# Side-chain changes in a nanobody against a BrnT family toxin

This site on a BrnT family toxin from Hyphomicrobiales posed a problem of mixed chemistry: its strands displayed tryptophan, proline and valine close to charged side chains. A binder had to cover the greasy groups while accommodating their polar neighbors. All structures and binding outcomes here were computed predictions, not measurements.

Target sequence: MKRGDIIFEWDEAKRERTRLDRGLDFADAPLFFDGRKIVVIPSPRDGEERWRTIAKIEGAYYALIWMWRGDVLRVISMRRAHAGEERAHRTIHGE

Starting nanobody: EVQLVESGGGLVQAGGSLRLSCVASGIDFDLFVFAWYRQPPGNERDWVATISDDDTYYADSVKGRFTVSRDNAKNTLYLQMNSLEPEDTATYYCWDANRFIWGQGTLVTVSS

Folding the sequences together gives this model.
């Protein structure tokens, strides 16, 4: 599957709450998969793998929590990266 | 360009074992995070196992029976499958989480 072919989904109520509470929009999730440098951290839960992807977007670091639902990418959460996550991105990519 | 090629699938009797391989081809084999998924006939793709450096994680349905490992010298990931059950019948895929690349899959059929 090429990154340009990804189908995204999310809970619209959670999208709206995230937009209101954090100023972040799940609709920006494709930015985490556009070929930019990322760090991927596994976060499995009881029979399911959830992925945490850290990306630098417009000078700041963000985390996307997501999972595969079949061949669809389900966005679970989006937030600013924690200091450790930002440090991991800088270290891995020599920034 | 990195490509992933799975092999080792086939027909096996219940209770048997198989070892699947996933070979990464290309000039840069930087295995940080890889996973195995499987797709049973007529069903959605399900997570099986993840390896991140030396840490491993397993779906409940395979714990104790499957082991994921890697050999960096051979650019190869492995899935050792023991005590196979008919419910393990699926096409097995390896997935590179960092490069967002799927392999083409290898079919495992477990007969009773």
């Amino acid at each position: 599957m090429k990154r340009g072919d990804i189908i995204f989904e999310w809970d619209e109520a959670k999208r709206e709450r995230t937009r209101l509470d954090r100023g972040l929009d799940f609709a920006d999730a494709p930015l985490f998969f556009d070929g930019r440098k990322i760090v991927v951290i596994p976060s499995p839960r009881d029979g399911e793998e959830r992925w945490r992807t850290i990306a630098k977007i417009e000078g700041a670091y963000y985390a996307l929590i997501w999972m595969w639902r079949g061949d669809v990418l389900r966005v679970i959460s989006m937030r600013r990266a924690h200091a450790g996550e930002e440090r991991a991105h800088r270290t891995i990519h020599g920034e | 360009e990195v490509q992933l090629v799975e092999s080792g699938g086939g027909l096996v009797q219940a209770g048997g074992s198989l070892r699947l391989s996933c070979v990464a081809s290309g000039i840069d084999f930087d295995l940080f995070v890889f996973a195995w998924y499987r797709q049973p006939p007529g069903n959605e793709r399900d997570w099986v196992a993840t390896i991140s450096d030396d840490d491993t994680y397993y779906a409940d349905s395979v714990k104790g029976r499957f082991t994921v490992s890697r050999d960096n010298a051979k650019n190869t990931l492995y899935l050792q499958m023991n005590s196979l059950e008919p419910e393990d019948t699926a096409t097995y895929y390896c997935w590179d989480a960092n490069r967002f690349i799927w392999g083409q899959g290898t079919l495992v059929t477990v007969s009773s």

Numbering runs sequentially along each chain, without an antibody scheme. Each variant was built on and compared with the reference, the best design up to that point.

At the start, the binder's Val33, Ala35, Tyr37, Thr50, Trp95 and Ala97 surrounded the target's Trp51. The binder's CDR2 lay over the target's Pro42 and Pro44, while its CDR3 reached Trp66, Trp68 and helical Phe33.

## A35Y and R99Y

The predicted verdict on A35Y with R99Y was strongly destabilizing for binding. In CDR1, Ala35 had rested against the target's Trp51, while the backbone of CDR3 Arg99 had hydrogen-bonded to the target's Arg3. The variant could not be placed reliably. Tyrosine may have overfilled the alanine's space, though neither change was tested alone.

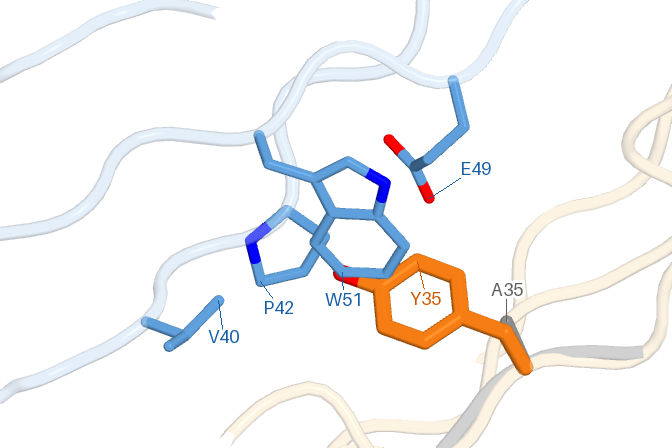
A35Y laid onto the reference pose near target Val40, Pro42, Glu49 and Trp51, with the old side chain gray, the new one orange and target residues blue. The close-ups each come from a single predicted structure, whose polar contacts are dashed; the text counts only contacts that most of the models share.

## A97R and R99Y

Relative to the reference, A97R with R99Y made a much poorer predicted binder. Ala97 in CDR3 had touched the target's Val40 and Trp51, and no dependable pose emerged after the changes. A long, charged arginine seemed ill suited to that nonpolar spot, but R99Y, shared with the previous variant, could also have been responsible.

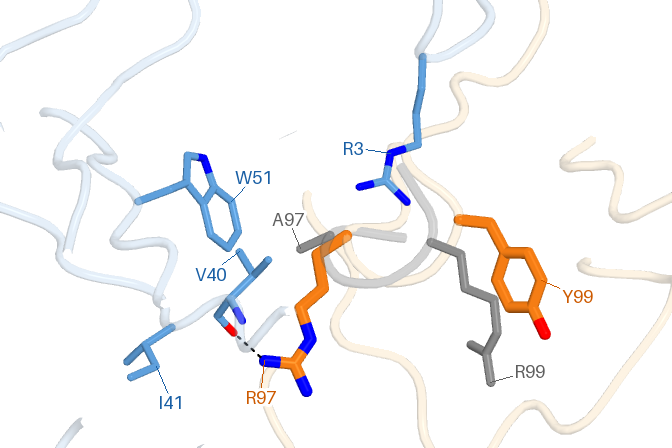
A97R and R99Y with target Arg3, Val40, Ile41 and Trp51.

## V33A, A35L and N98I

The V33A, A35L and N98I variant was expected to bind far less tightly than the reference. In CDR1, Val33 had covered the target's Pro42 and Trp51, with Ala35 also against Trp51. Asn98 in CDR3 had touched target Val40 and made a backbone hydrogen bond to Arg3. The new arrangement was uncertain, leaving lost coverage, crowding and a disturbed loop as possible causes.

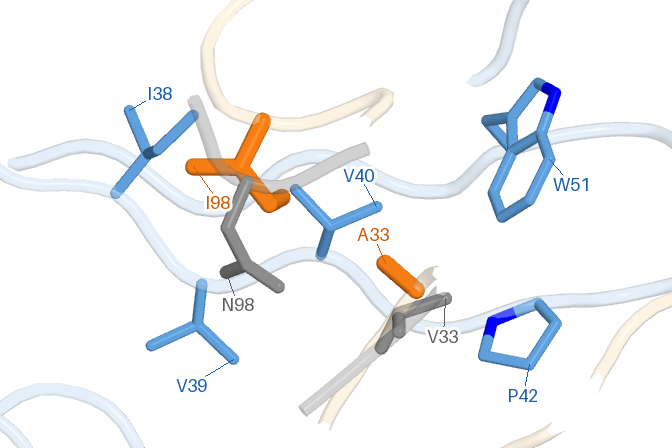
N98I and V33A laid onto the reference pose near target Ile38, Val40, Pro42 and Trp51.

## F100E

F100E was predicted to destabilize binding severely. The CDR3 phenylalanine had nestled among the target's Arg3, Ile6, Phe33, Trp66, Trp68 and Leu73, whereas the glutamate variant had no trustworthy placement. Putting a carboxylate in this largely hydrophobic pocket probably cost more in lost hydration than nearby Arg3 could repay.

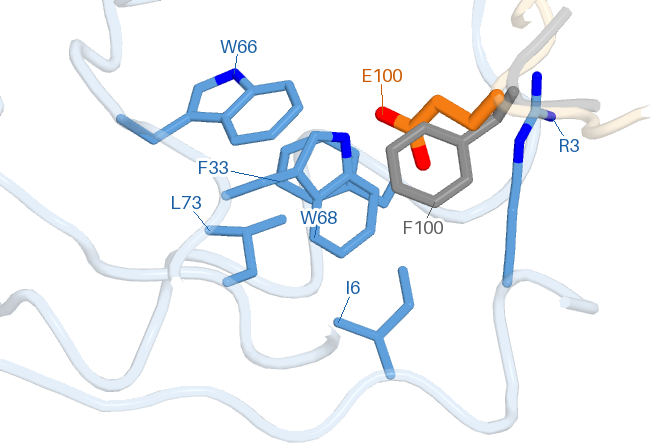
F100E laid onto the reference pose among target Arg3, Ile6, Phe33, Trp66, Trp68 and Leu73.

## F32Y and F34M

F32Y with F34M gave a binder predicted to be roughly equivalent to the reference, which was retained. Neither CDR1 position held a steady target contact before or after. Elsewhere, binder Arg45 gained a salt bridge to target Asp71 and binder Thr50 settled against Glu49, while the target's Pro44 and Val40 lost contact with binder Trp47 and Asn98, respectively. These shifts may have balanced out.

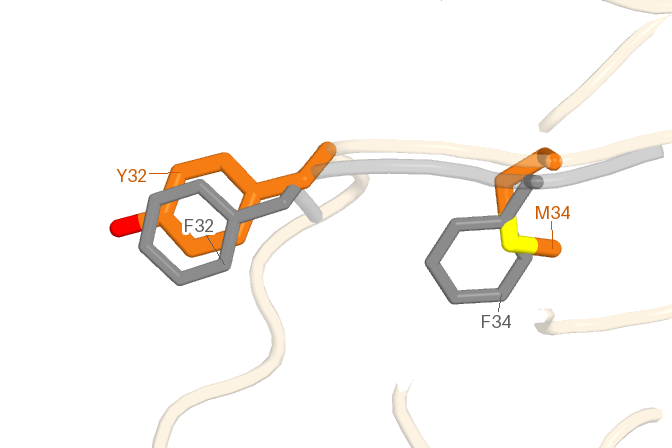
F32Y and F34M, with no target residue close enough to be drawn.

## T50D and Y57A

The T50D and Y57A complex was modelled as much weaker than the reference. In CDR2, Thr50 had touched the target's Pro42 and Trp51 and hydrogen-bonded to Glu49, while Tyr57 had covered Pro42 and Pro44. No reliable pose was found. Aspartate plausibly repelled the target's glutamate, and alanine removed the ring that had covered the prolines.

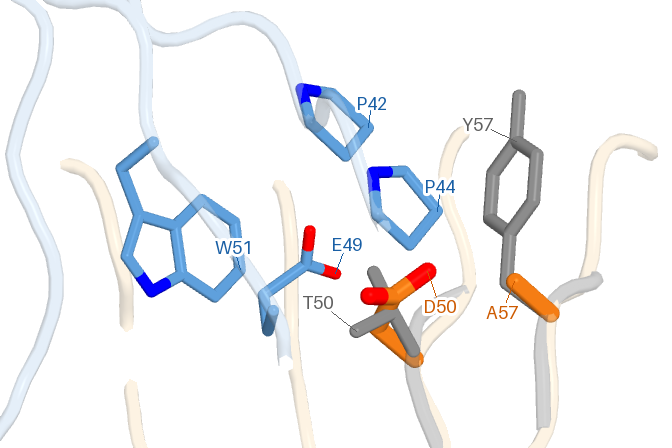
T50D and Y57A laid onto the reference pose near target Pro42, Pro44, Glu49 and Trp51.

## A59L and W95F

A59L with W95F was predicted to stabilize binding, and this variant became the reference. In CDR2, Leu59 rested on the target's Gly47, which alanine had only grazed. In CDR3, Phe95 kept the tryptophan's contacts with target Trp51, Trp66 and Trp68. Binder Val33 and Ile101 reached target Val40 and Met1, respectively, while Asn98 and Phe100 lost their links to target Arg3. Leucine's longer reach, the smaller ring, or both may have improved the fit.

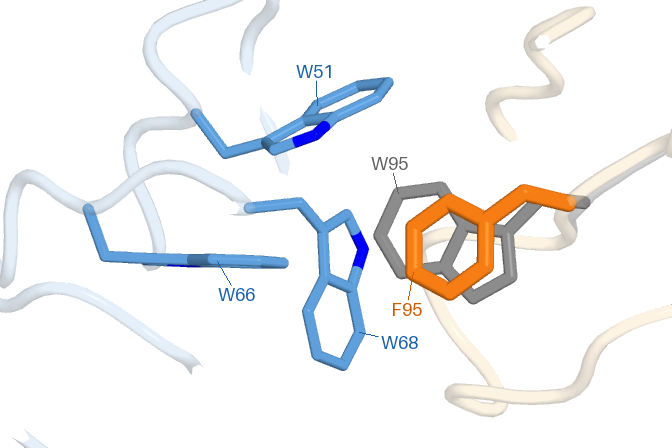
W95F against target Trp51, Trp66 and Trp68.

## F100M

F100M made a better predicted binder and was carried forward. Methionine retained contact with the target's Phe33, Trp66 and Trp68 but gave up Ile6 and Leu73, and binder Ile101 left target Met1. Those losses did not explain the improvement. A flexible, nonpolar thioether may have fitted between the aromatic rings more comfortably than a rigid phenyl group.

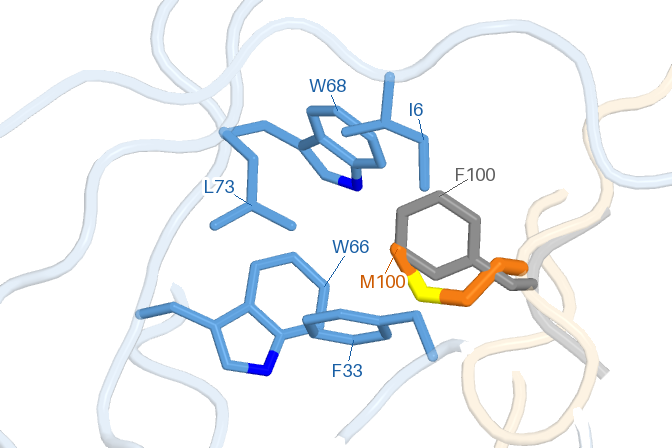
F100M with target Ile6, Phe33, Trp66, Trp68 and Leu73.

## T50Y and S52G

The T50Y and S52G variant was computed to bind far less tightly than the reference. Tyr50 touched the target's Pro42, Pro44, Glu49 and Trp51, trading threonine's hydrogen bond to Glu49 for one to the backbone of target Arg50. Gly52 lost serine's contact with Pro42. Binder Tyr37 gained a hydrogen bond to Glu49, but Leu59 left target Gly47. Despite the added contacts, the bulky ring or the flexible glycine may have unsettled CDR2.

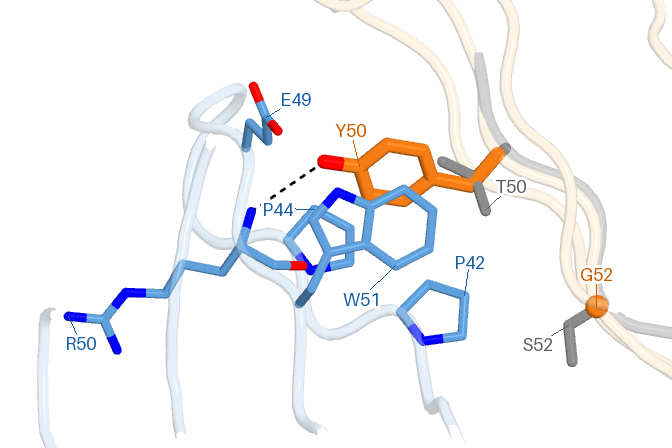
T50Y and S52G with target Pro42, Pro44, Glu49, Arg50 and Trp51.

## T50E and Y57F

For T50E with Y57F, the prediction was a large destabilization of binding. How this variant sat on the target remained unresolved. Phenylalanine preserved the ring that had covered the target's Pro42 and Pro44, so the likelier cause was glutamate, which replaced a hydrogen-bond partner of target Glu49 with a like charge.

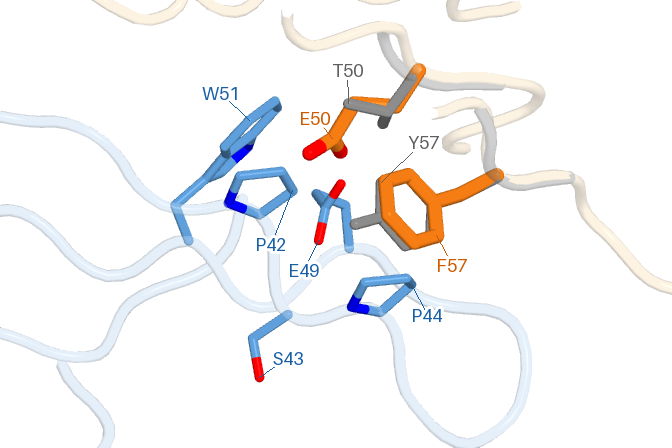
T50E and Y57F laid onto the reference pose near target Pro42, Pro44, Glu49 and Trp51.

## T50H and L59S

Against the reference, T50H with L59S yielded a poorer predicted binder. His50 lay against the target's Pro42, Glu49 and Trp51 but lacked threonine's hydrogen bond. Ser59 only brushed target Gly47, where leucine had rested, and binder Tyr57 lost Pro42. Either the missing bond or the thinner nonpolar cover could have accounted for the decline.

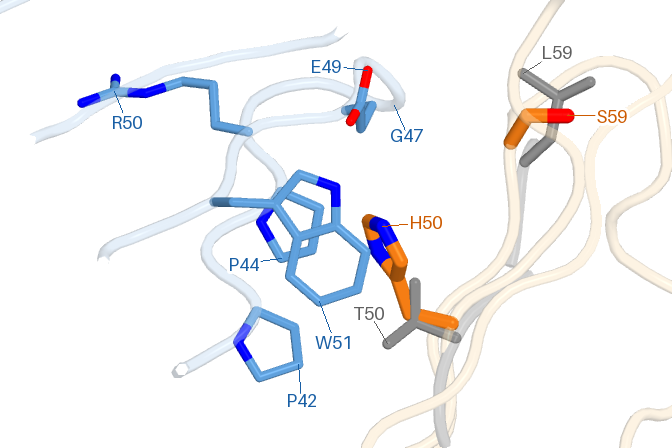
T50H and L59S with target Pro42, Pro44, Gly47, Glu49 and Trp51.

## F34M, D53G and A97P

The F34M, D53G and A97P variant was predicted to bind more tightly and became the reference. Pro97 touched the target's Val40 and Trp51, whereas alanine in the preceding reference had reached only Trp51. Binder Val33 lost target Val40 and Pro42. Positions 34 in CDR1 and 53 in CDR2 had no steady target contact before or after. Proline may have filled a small gap and stiffened CDR3, but indirect effects of the other changes could not be excluded.

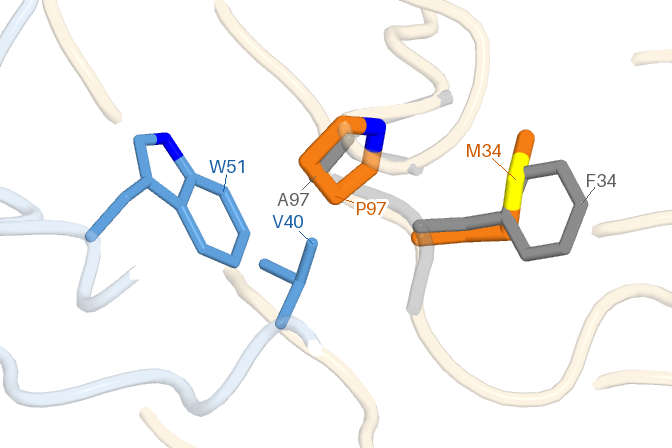
A97P and F34M with target Val40 and Trp51.

## V33T, F95W and M100Q

Together, V33T, F95W and M100Q were strongly destabilizing for predicted binding. Thr33 added the target's Pro42 to valine's Trp51 contact, and Trp95 touched the same tryptophans as phenylalanine had. Gln100 kept target Phe33 and gained a backbone hydrogen bond to Arg3, but lost Trp66 and Trp68. Binder Asn98 bonded to the backbone of target Val40, while Trp47 left target Pro44. The new hydrogen bonds apparently could not offset poorer hydrophobic burial, although no change was isolated.

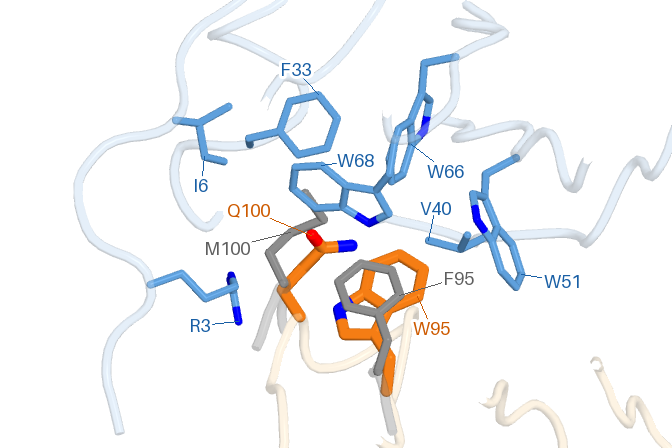
M100Q and F95W with target Arg3, Phe33, Trp51, Trp66 and Trp68.

## M100R

M100R alone produced a far poorer predicted binder. Arginine kept the target's Phe33 and Trp68 and reached Ile6, but lost Trp66. Like glutamate earlier, it brought charge into a greasy pocket, suggesting that this position needed a nonpolar side chain.

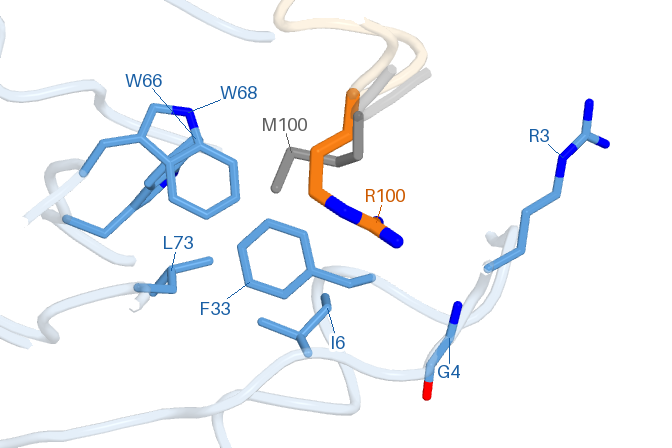
M100R with target Arg3, Ile6, Phe33, Trp66, Trp68 and Leu73.

## P97L and N98F

The P97L and N98F complex was expected to be much weaker than the reference. Both original CDR3 residues had touched the target's Val40, and proline had also met Trp51. The variant had no credible pose. Larger side chains may have crowded this strand surface, and leucine also removed proline's backbone restraint.

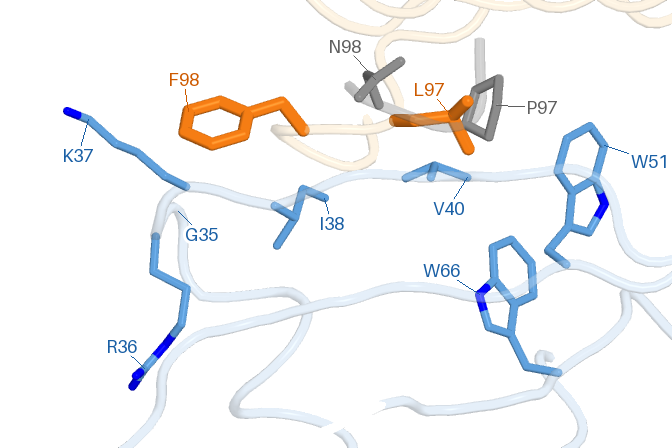
N98F and P97L with target Ile38, Val40, Trp51 and Trp66.

## Y57F and N98Q

Y57F with N98Q was about neutral for predicted binding, so the reference stayed. Phe57 covered the target's Pro42 and Pro44 as tyrosine had, and Gln98 preserved the contact with target Val40. The tyrosine hydroxyl therefore seemed dispensable, supporting T50E as the main liability in the earlier pairing.

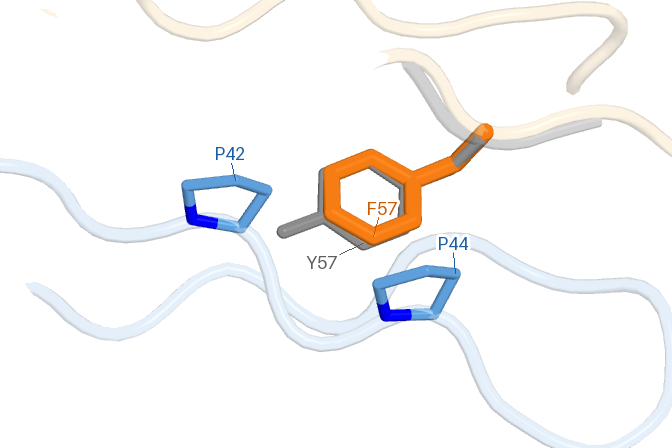
Y57F against target Pro42 and Pro44.

## The final design

The best design carried F34M, D53G, A59L, W95F, A97P and F100M. It was predicted to bind far better than the starting nanobody, with a confidently modelled interface.

Final sequence: EVQLVESGGGLVQAGGSLRLSCVASGIDFDLFVMAWYRQPPGNERDWVATISGDDTYYLDSVKGRFTVSRDNAKNTLYLQMNSLEPEDTATYYCFDPNRMIWGQGTLVTVSS

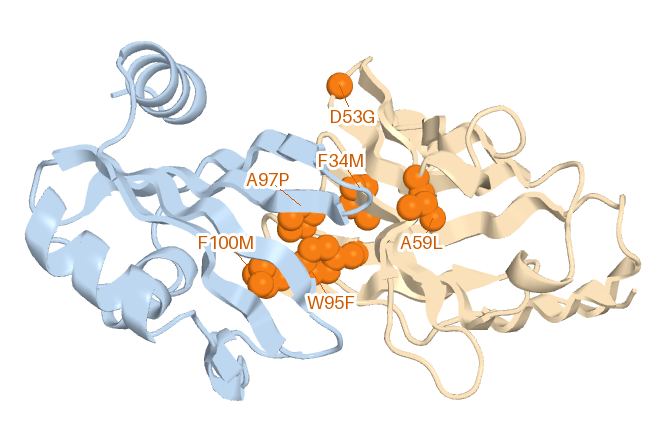
The final complex, with the target pale blue, the binder pale orange and side chains that differ from the start as orange spheres.

## What the predictions favored

The predictions favored close nonpolar cover of the target's tryptophans. Binder Val33, Ala35 and Pro97 supplied compact groups around Trp51, and Phe95 spanned Trp51, Trp66 and Trp68. Position 100 needed a hydrophobic side chain for the target's Phe33, Trp66 and Trp68, with methionine preferred to phenylalanine.

In CDR2, the favored arrangement had a small hydrogen-bonding threonine at 50 for target Glu49, Ser52 and an aromatic ring at 57 over the proline patch, and leucine at 59 against Gly47. The binder's framework completed the interface: Tyr37 hydrogen-bonded to target Trp51, Trp47 lay along the stretch from Pro44 to Glu49, Glu44 and Arg45 paired with Gly70 and Asp71, and Trp102 touched Met1 and Trp68.

The clearest thing to avoid was charge of either sign at binder position 100. Variants with several changes also argued, less directly, against acids or rings at 50, bulky side chains at 35 and 97, and large hydrophobes at 98.